Side-chain swaps in a minibinder for a Morganellaceae plasmid stabilization protein

The target is a plasmid stabilization protein from Morganellaceae: MITISWEETAQTDREKIYLYFFEQAGLLLADEIDAKFVEMAELLKVTPYAGIKARNSPDERYRKLVVPHFPFIMLYRYDEDMENIKILRILHTARRIAGLF

The starting design is a 94-residue minibinder: GIELIPKAERRRIDRPFEERYSRVLGRYLRAVEEAEDLLDRRLAAGVDPEEAEGRFNARFAEIQRRNDRLSSEVVRDFFRALREAEERARRAAQ

In silico complex, binder last:
């Protein structure tokens, strides 16, 4: 059974994104976006290779999953032997906006 | 649950999904990169920043809508295939 762990960096990304959207658009949108991240992590338990390989990464286990409806990427690492998915970062897909988080 | 699905059948469902989803995600990321490069070129050429950013935002919204549609279709088709395979496996176990 595949397990999900969230690195502290990814939790920090979630918190920063949450606060940004809460301030910009209120509780409902912030909750919806954060719930989507959790939903996508659950998708990875079913299909851990759903993301595409991350270029310029330490090894082939690093992958990027684009989050639908909201312009974010979830960077994760899948350890097949340990049956573990580690969510490493959540980044905005547009580089000029990524610095806001 | 979906663990009832034989592994060979599961692989026949997973591989087409992985390939299709990878193409959709890769196309999305390339389109965003291209839109950002165009914005950079317009700014370097002296286009008014507000106008250049407005054009980028419009293009980015188009890219987002297309990706939402295509990725949703792929994921929906994947889970439909899984549900159908699970039903077959459940009936075979009865």
């Amino acid at each position: 059974m595949i397990t999900i762990s969230w690195e502290e960096t990814a939790q920090t990304d979630r918190e920063k994104i949450y606060l940004y959207f809460f301030e910009q658009a209120g509780l409902l949108l912030a909750d919806e976006i954060d719930a989507k991240f959790v939903e996508m992590a659950e998708l990875l338990k079913v299909t851990p290779y759903a993301g595409i390989k991350a270029r310029n990464s330490p090894d082939e286990r690093y992958r990027k999953l684009v989050v639908p409806h909201f312009p974010f990427i979830m960077l994760y690492r899948y350890d097949e032997d340990m049956e573990n998915i580690k969510i490493l970062r959540i980044l905005h897909t547009a580089r000029r906006i990524a610095g806001l988080f | 649950g979906i663990e009832l699905i034989p592994k060979a059948e599961r692989r026949r469902i997973d591989r087409p999904f992985e390939e299709r989803y990878s193409r959709v995600l890769g196309r999305y990321l390339r389109a965003v990169e291209e839109a950002e490069d165009l914005l950079d070129r317009r700014l370097a050429a002296g286009v008014d920043p507000e106008e250049a950013e407005g054009r980028f935002n419009a293009r980015f919204a188009e890219i987002q809508r297309r990706n939402d549609r295509l990725s949703s279709e792929v994921v929906r088709d994947f889970f439909r295939a899984l549900r159908e395979a699970e039903e077959r496996a459940r009936r075979a176990a009865q």

The site on the target spans a helix and loop from L43 to I52, a strand and loop around V66 and H69, and a positively charged patch at R95 and R96. The binder lays two helices across it. All structures and binding outcomes here come from computation, and none is an experimental result. Each variant is compared with the baseline, the best design up to that point, and every swap is in the binder.

1. What does L25→G do in the first helix? The variant is predicted to bind better and becomes the baseline. Leucine rests against the target's I52 and V66, which glycine only grazes. Elsewhere, the binder's E18, Y21 and S72 gain hydrogen bonds to the target's T47, V66 backbone and H69, respectively, while its F79 leaves target V46. Removing the side chain may let the helix settle into a closer fit.

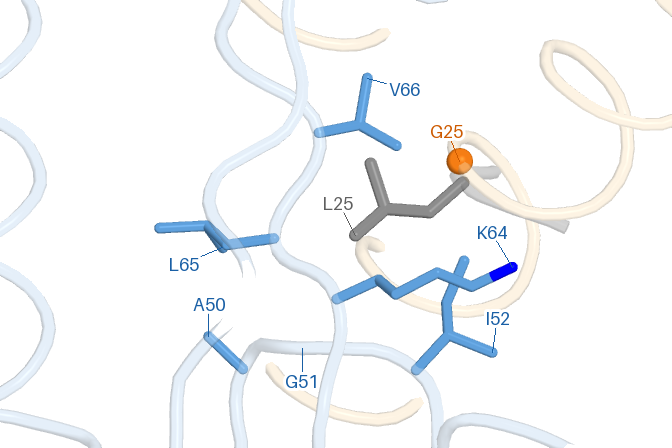
L25→G is shown near target I52 and V66, with the old side chain gray, the new one orange and target residues blue. Each close-up shows one of several predicted models, with close polar atoms joined by dashes; the text goes by what most predictions agree on, which may be fewer bonds.

2. How does V75→L fare in the second helix? Predicted binding is improved, and the swap is carried forward. Valine has no lasting contact with the target, whereas leucine reaches its L43 and P68. The longer hydrophobic side chain probably fills a gap, outweighing the loss of the hydrogen bond between binder S72 and target H69.

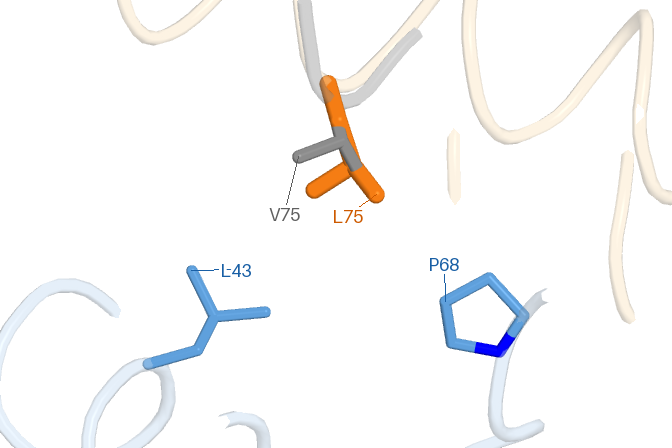
V75→L is shown with the target's L43 and P68.

3. Does S71→A, one helical turn away, make a difference? Predicted binding is unchanged, so the baseline keeps serine. Both residues only brush the target's P68, which suggests that the hydroxyl does little at this interface.

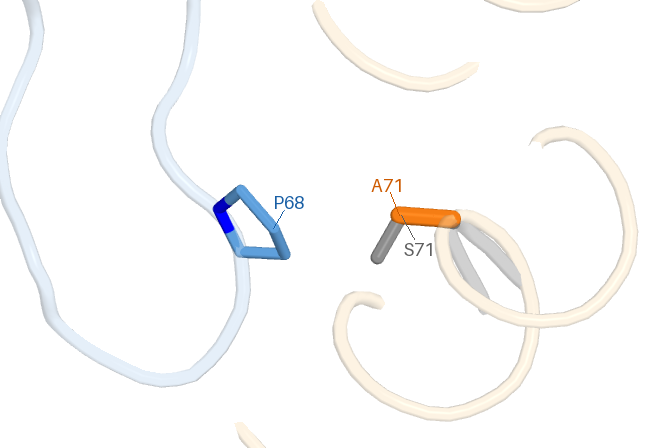
S71→A appears beside target P68.

4. What comes of shortening an acidic side chain in the first helix with E36→D? The variant is expected to bind about as well, and is not kept. Glutamate lies against the target's A94 and R95, hydrogen-bonds to the backbone of R95 and R96, and forms a salt bridge with R95. Aspartate retains the packing and the R95 backbone bond, and binder V32 gains contact with target T93. The lost interactions appear dispensable or compensated.

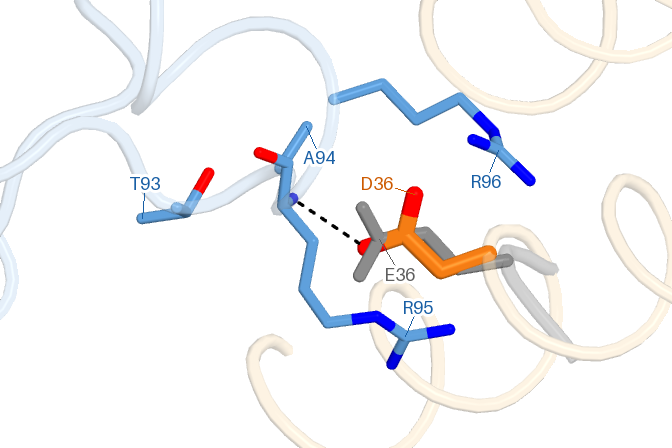
E36→D is drawn with target residues T93 to R96.

5. What happens when Y21→W enlarges a ring on the first helix? The variant is predicted to bind far worse, and tyrosine stays. Tyrosine sits against the target's L65 and hydrogen-bonds to the backbone of V66. Tryptophan contacts target A50, L65 and P68 but lacks that bond, and binder L75 loses its hold on P68. The larger ring seems both to give up a well-placed polar contact and to crowd a neighbor.

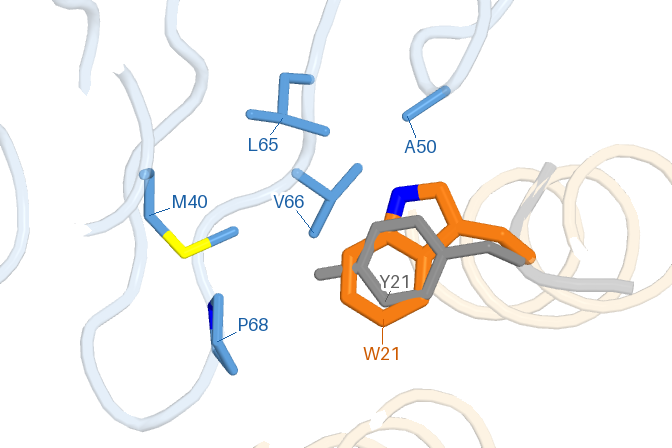
Y21→W is shown among target A50, L65, V66 and P68.

6. Does making position 36 nonpolar with E36→V change the picture? Predicted binding holds level, and the baseline stands. Valine keeps contact with target A94 but makes none of glutamate's polar bonds. The binder's D37 and D40 also lose their salt bridges to target R95, and its L39 leaves target R96, while its V32 gains target T93. This charged network apparently contributes less than its appearance suggests.

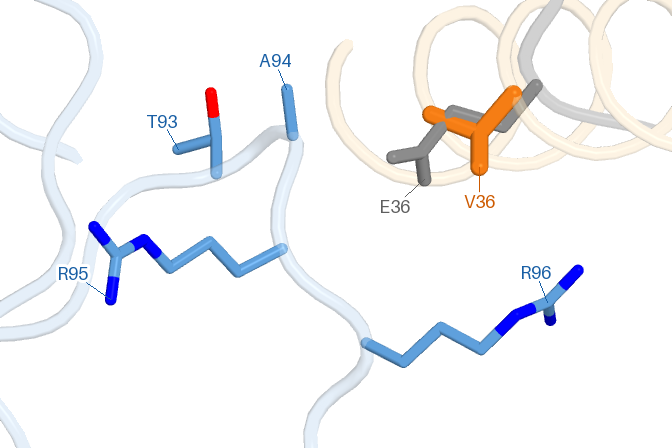
E36→V appears alongside the target's A94, R95 and R96.

7. How does E53→F, an aromatic ring in place of a charge on the second helix, turn out? There is no real change in predicted binding, so glutamate remains. Its salt bridge with target R96 gives way to a glancing contact from phenylalanine. Salt bridges open to water often yield little net benefit, which may be the case here.

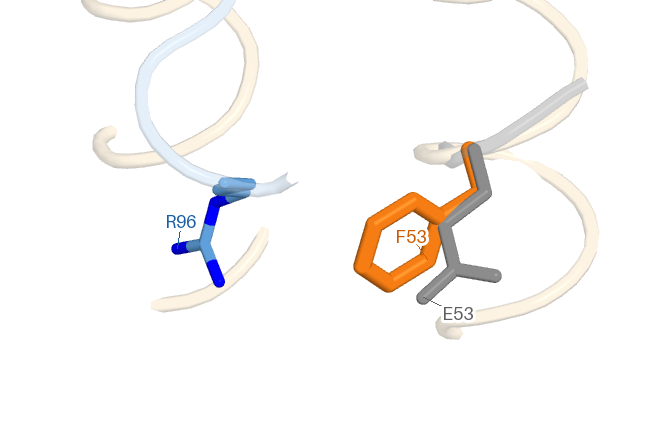
E53→F is shown next to target R96.

8. What about E33→Y in the first helix? The variant is predicted to bind much like the baseline and is set aside. Glutamate hardly reaches the target's R95, while tyrosine lies against it. The salt bridge from binder D37 to that arginine disappears, so the gain and loss may cancel, or both may be minor.

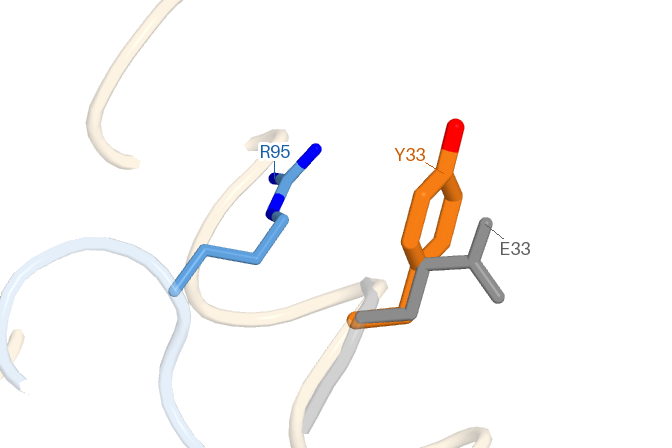
E33→Y is drawn with target R95.

9. What follows from F56→D in the second helix? Predicted binding is reduced, and phenylalanine is retained. The ring rests on the target's R96, whereas aspartate finds no stable contact despite its complementary charge. Binder L39 also loses contact with R96, binder E36 loses its bond to that residue's backbone, and binder D37 loses its salt bridge to target R95. The ring probably helps hold this end of the interface in shape.

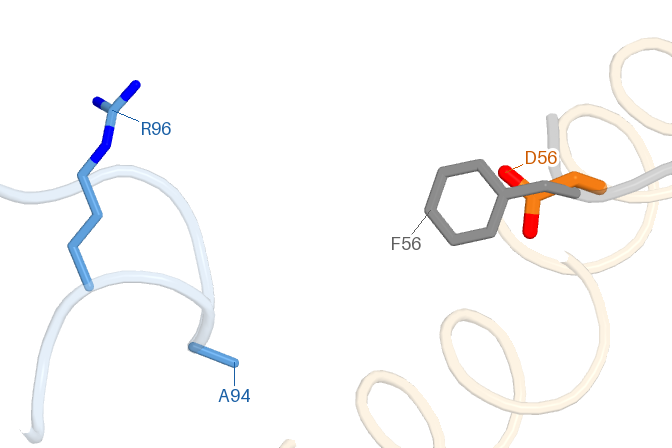
F56→D is shown near target A94 and R96.

10. Does E36→Q, which removes the charge but keeps the length, matter? Predicted binding is unchanged, and the swap is not adopted. Glutamine preserves the packing against target A94 and R95 and the backbone hydrogen bonds, but not the salt bridge. Taken with aspartate and valine, it suggests that position 36 needs no negative charge.

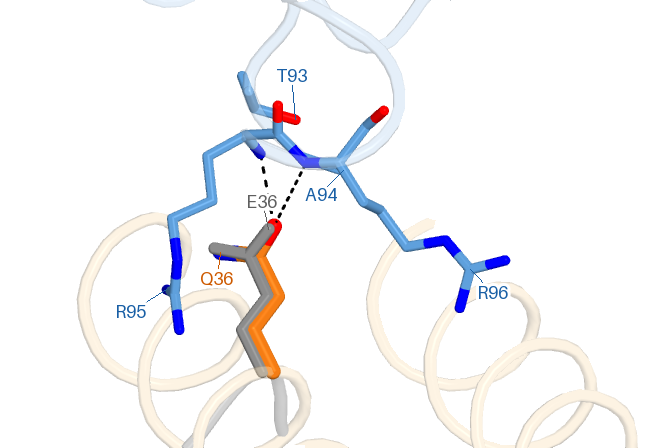
E36→Q appears with the target loop from T93 to R96.

11. How does the second helix respond to F78→H? The variant is expected to be a much weaker binder, so F78 stays. Phenylalanine covers the target's V46 and T47, while histidine holds only T47. Binder F79 picks up contacts with both, but binder F17 loses target T47 and A50, and binder Y21 trades target L65 for A50. A smaller, more polar ring likely unsettles this largely hydrophobic cluster.

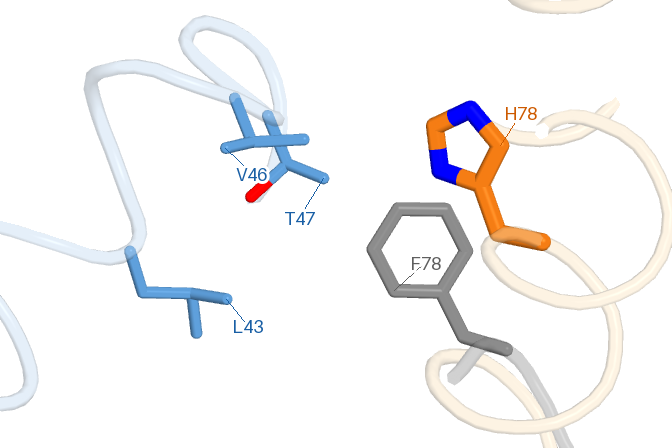
F78→H is shown with target L43, V46 and T47.

12. What is the effect of L39→Q in the first helix? Predicted binding stays about the same, as does the baseline. Glutamine lies against target R96 as leucine does, so either side chain seems able to supply this contact. Binder E36 gains packing against R96 and loses its salt bridge to target R95.

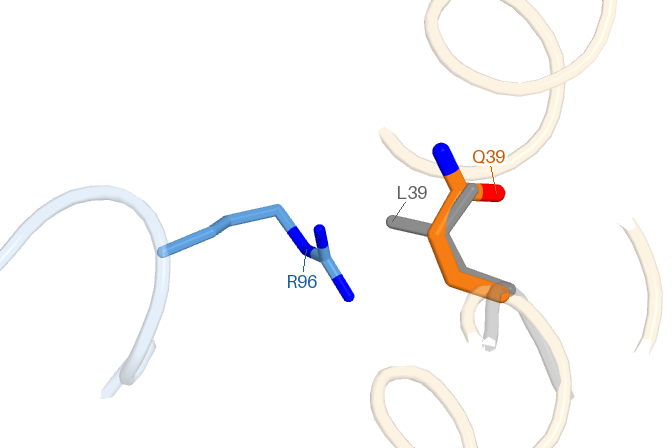
L39→Q is drawn beside target R96.

13. What does added bulk from L29→W do in the first helix? Predicted binding is sharply reduced, and the baseline keeps leucine. Leucine nestles against the target's V66 and T93, while tryptophan meets its K64 and I73 instead. Farther away, binder L75 loses target P68 and binder E53 loses its salt bridge to target R96. The ring may be too large for this spot and shift the whole binder.

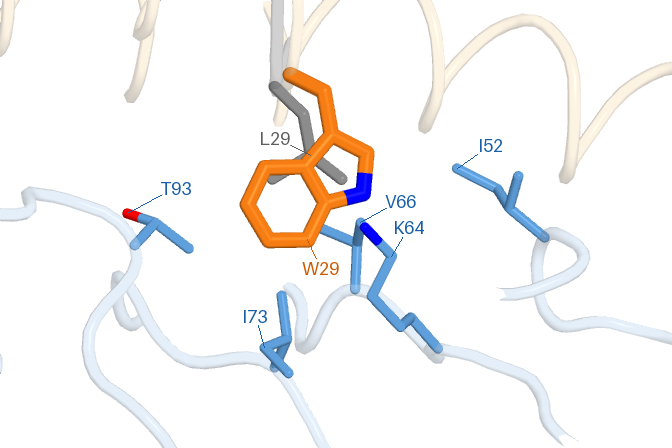
L29→W is shown among target K64, V66, I73 and T93.

14. How does E18→Y, earlier in the same helix, compare? It is predicted to bind worse and is dropped. Both side chains lie against the target's Y49, but only glutamate hydrogen-bonds to its T47. Losing that bond is a plausible cause, even though binder S72 regains its hydrogen bond to target H69.

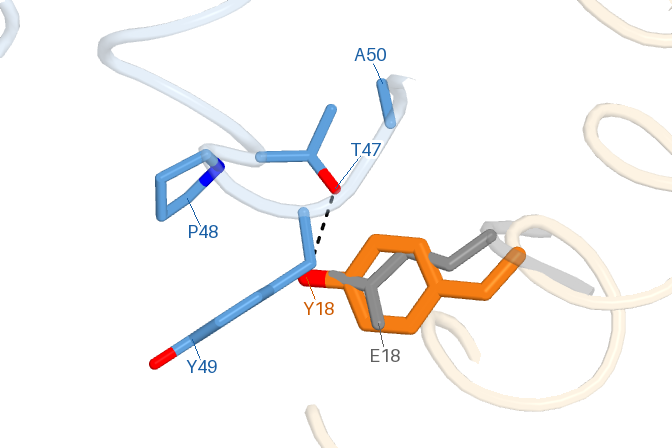
E18→Y appears with target residues T47 to A50.

15. What results from D14→A, one turn before E18? The variant is expected to be a stronger binder and becomes the baseline. Aspartate skims the target's V46, and alanine only skims V46 and T47, so the direct contacts explain little. Nearby, binder F17 gains target L43, and binder E18 gains packing against target T47 and a hydrogen bond to the Y49 backbone. Some contacts go, including the bond from binder R10 to the target's V46 backbone. Alanine may help by favoring the helix and removing a charge beside a nonpolar surface.

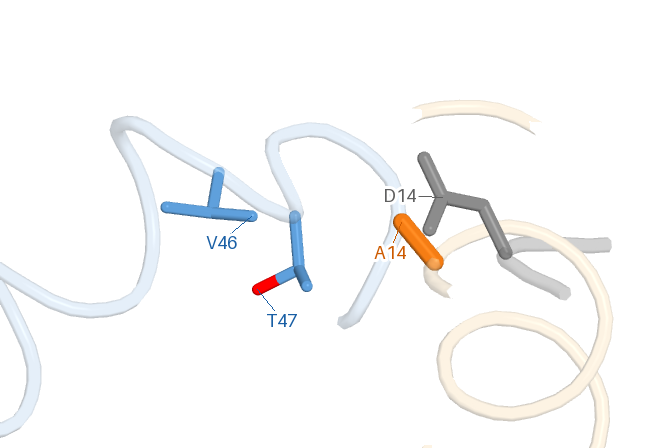
D14→A is shown near target V46 and T47.

16. Does E3→Q, in the binder's opening loop, have an effect? Predicted binding is unchanged, and glutamate is kept. Neither residue makes a persistent contact with the target. The distant salt bridge between binder E53 and target R96 is lost, again at no evident cost.

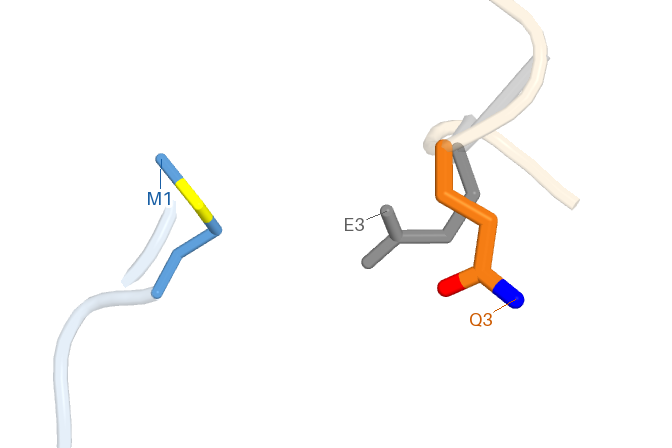
E3→Q is drawn with target M1.

17. What does a longer polar side chain, S22→Q, do in the first helix? The variant is predicted to bind about equally well, so serine remains. Serine lightly touches the target loop from Y49 to I52, while glutamine hydrogen-bonds to the Y49 backbone. Binder L29 meanwhile loses contact with target I73. The new bond may only repay that loss, or the cost of ordering a flexible side chain.

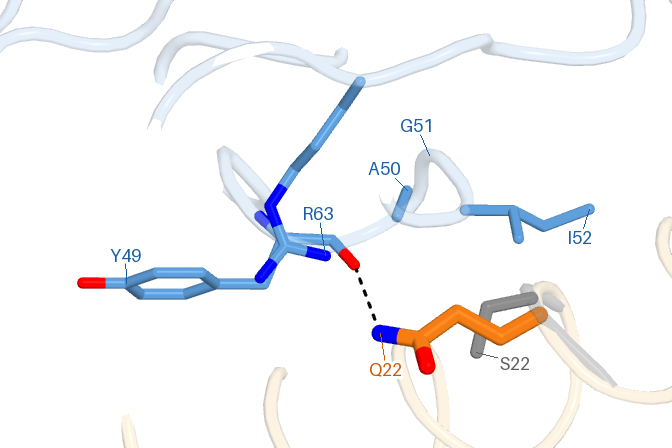
S22→Q appears beside target residues Y49 to I52 and R63.

The best design overall carries D14→A/L25→G/V75→L and is predicted to bind far better than the start, with a confidently modelled interface. Its sequence is: GIELIPKAERRRIARPFEERYSRVGGRYLRAVEEAEDLLDRRLAAGVDPEEAEGRFNARFAEIQRRNDRLSSEVLRDFFRALREAEERARRAAQ

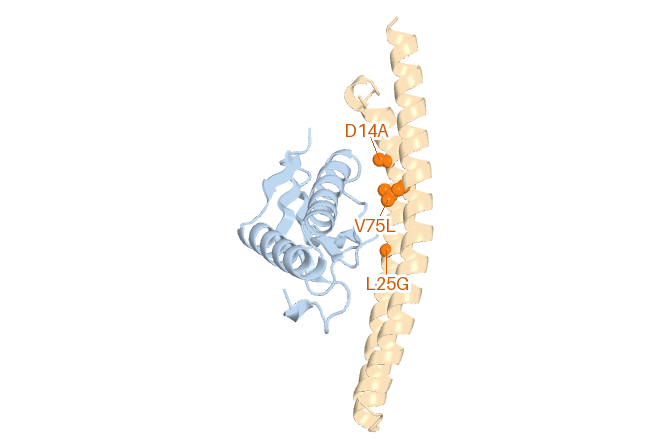
The final complex is shown with the target pale blue, the binder pale orange and the changed residues of D14→A/L25→G/V75→L as orange spheres.

So what does this target want from a binder? The predictions favor a close fit over its L43 to A50 and L65 to P68 stretches. On the binder, that means a tyrosine at 21 that can bond to the target's V66 backbone, leucine-sized hydrophobic side chains at 29 and 75, phenylalanine at 78, and a hydrogen-bonding glutamate at 18. Small residues are favored at 14 and 25, apparently because they let their neighbors engage.

Near the target's R95 and R96, the predictions favor keeping the binder's F56 ring, while binder positions 33, 36, 39 and 53 tolerate the single swaps tried, even when salt bridges are lost. Binder Y28, V32, F60, Q64 and D68 also contact the target, but no variant tests them. The choices to avoid, as modelled, are tryptophan at 21 or 29, histidine at 78, aspartate at 56 and tyrosine at 18.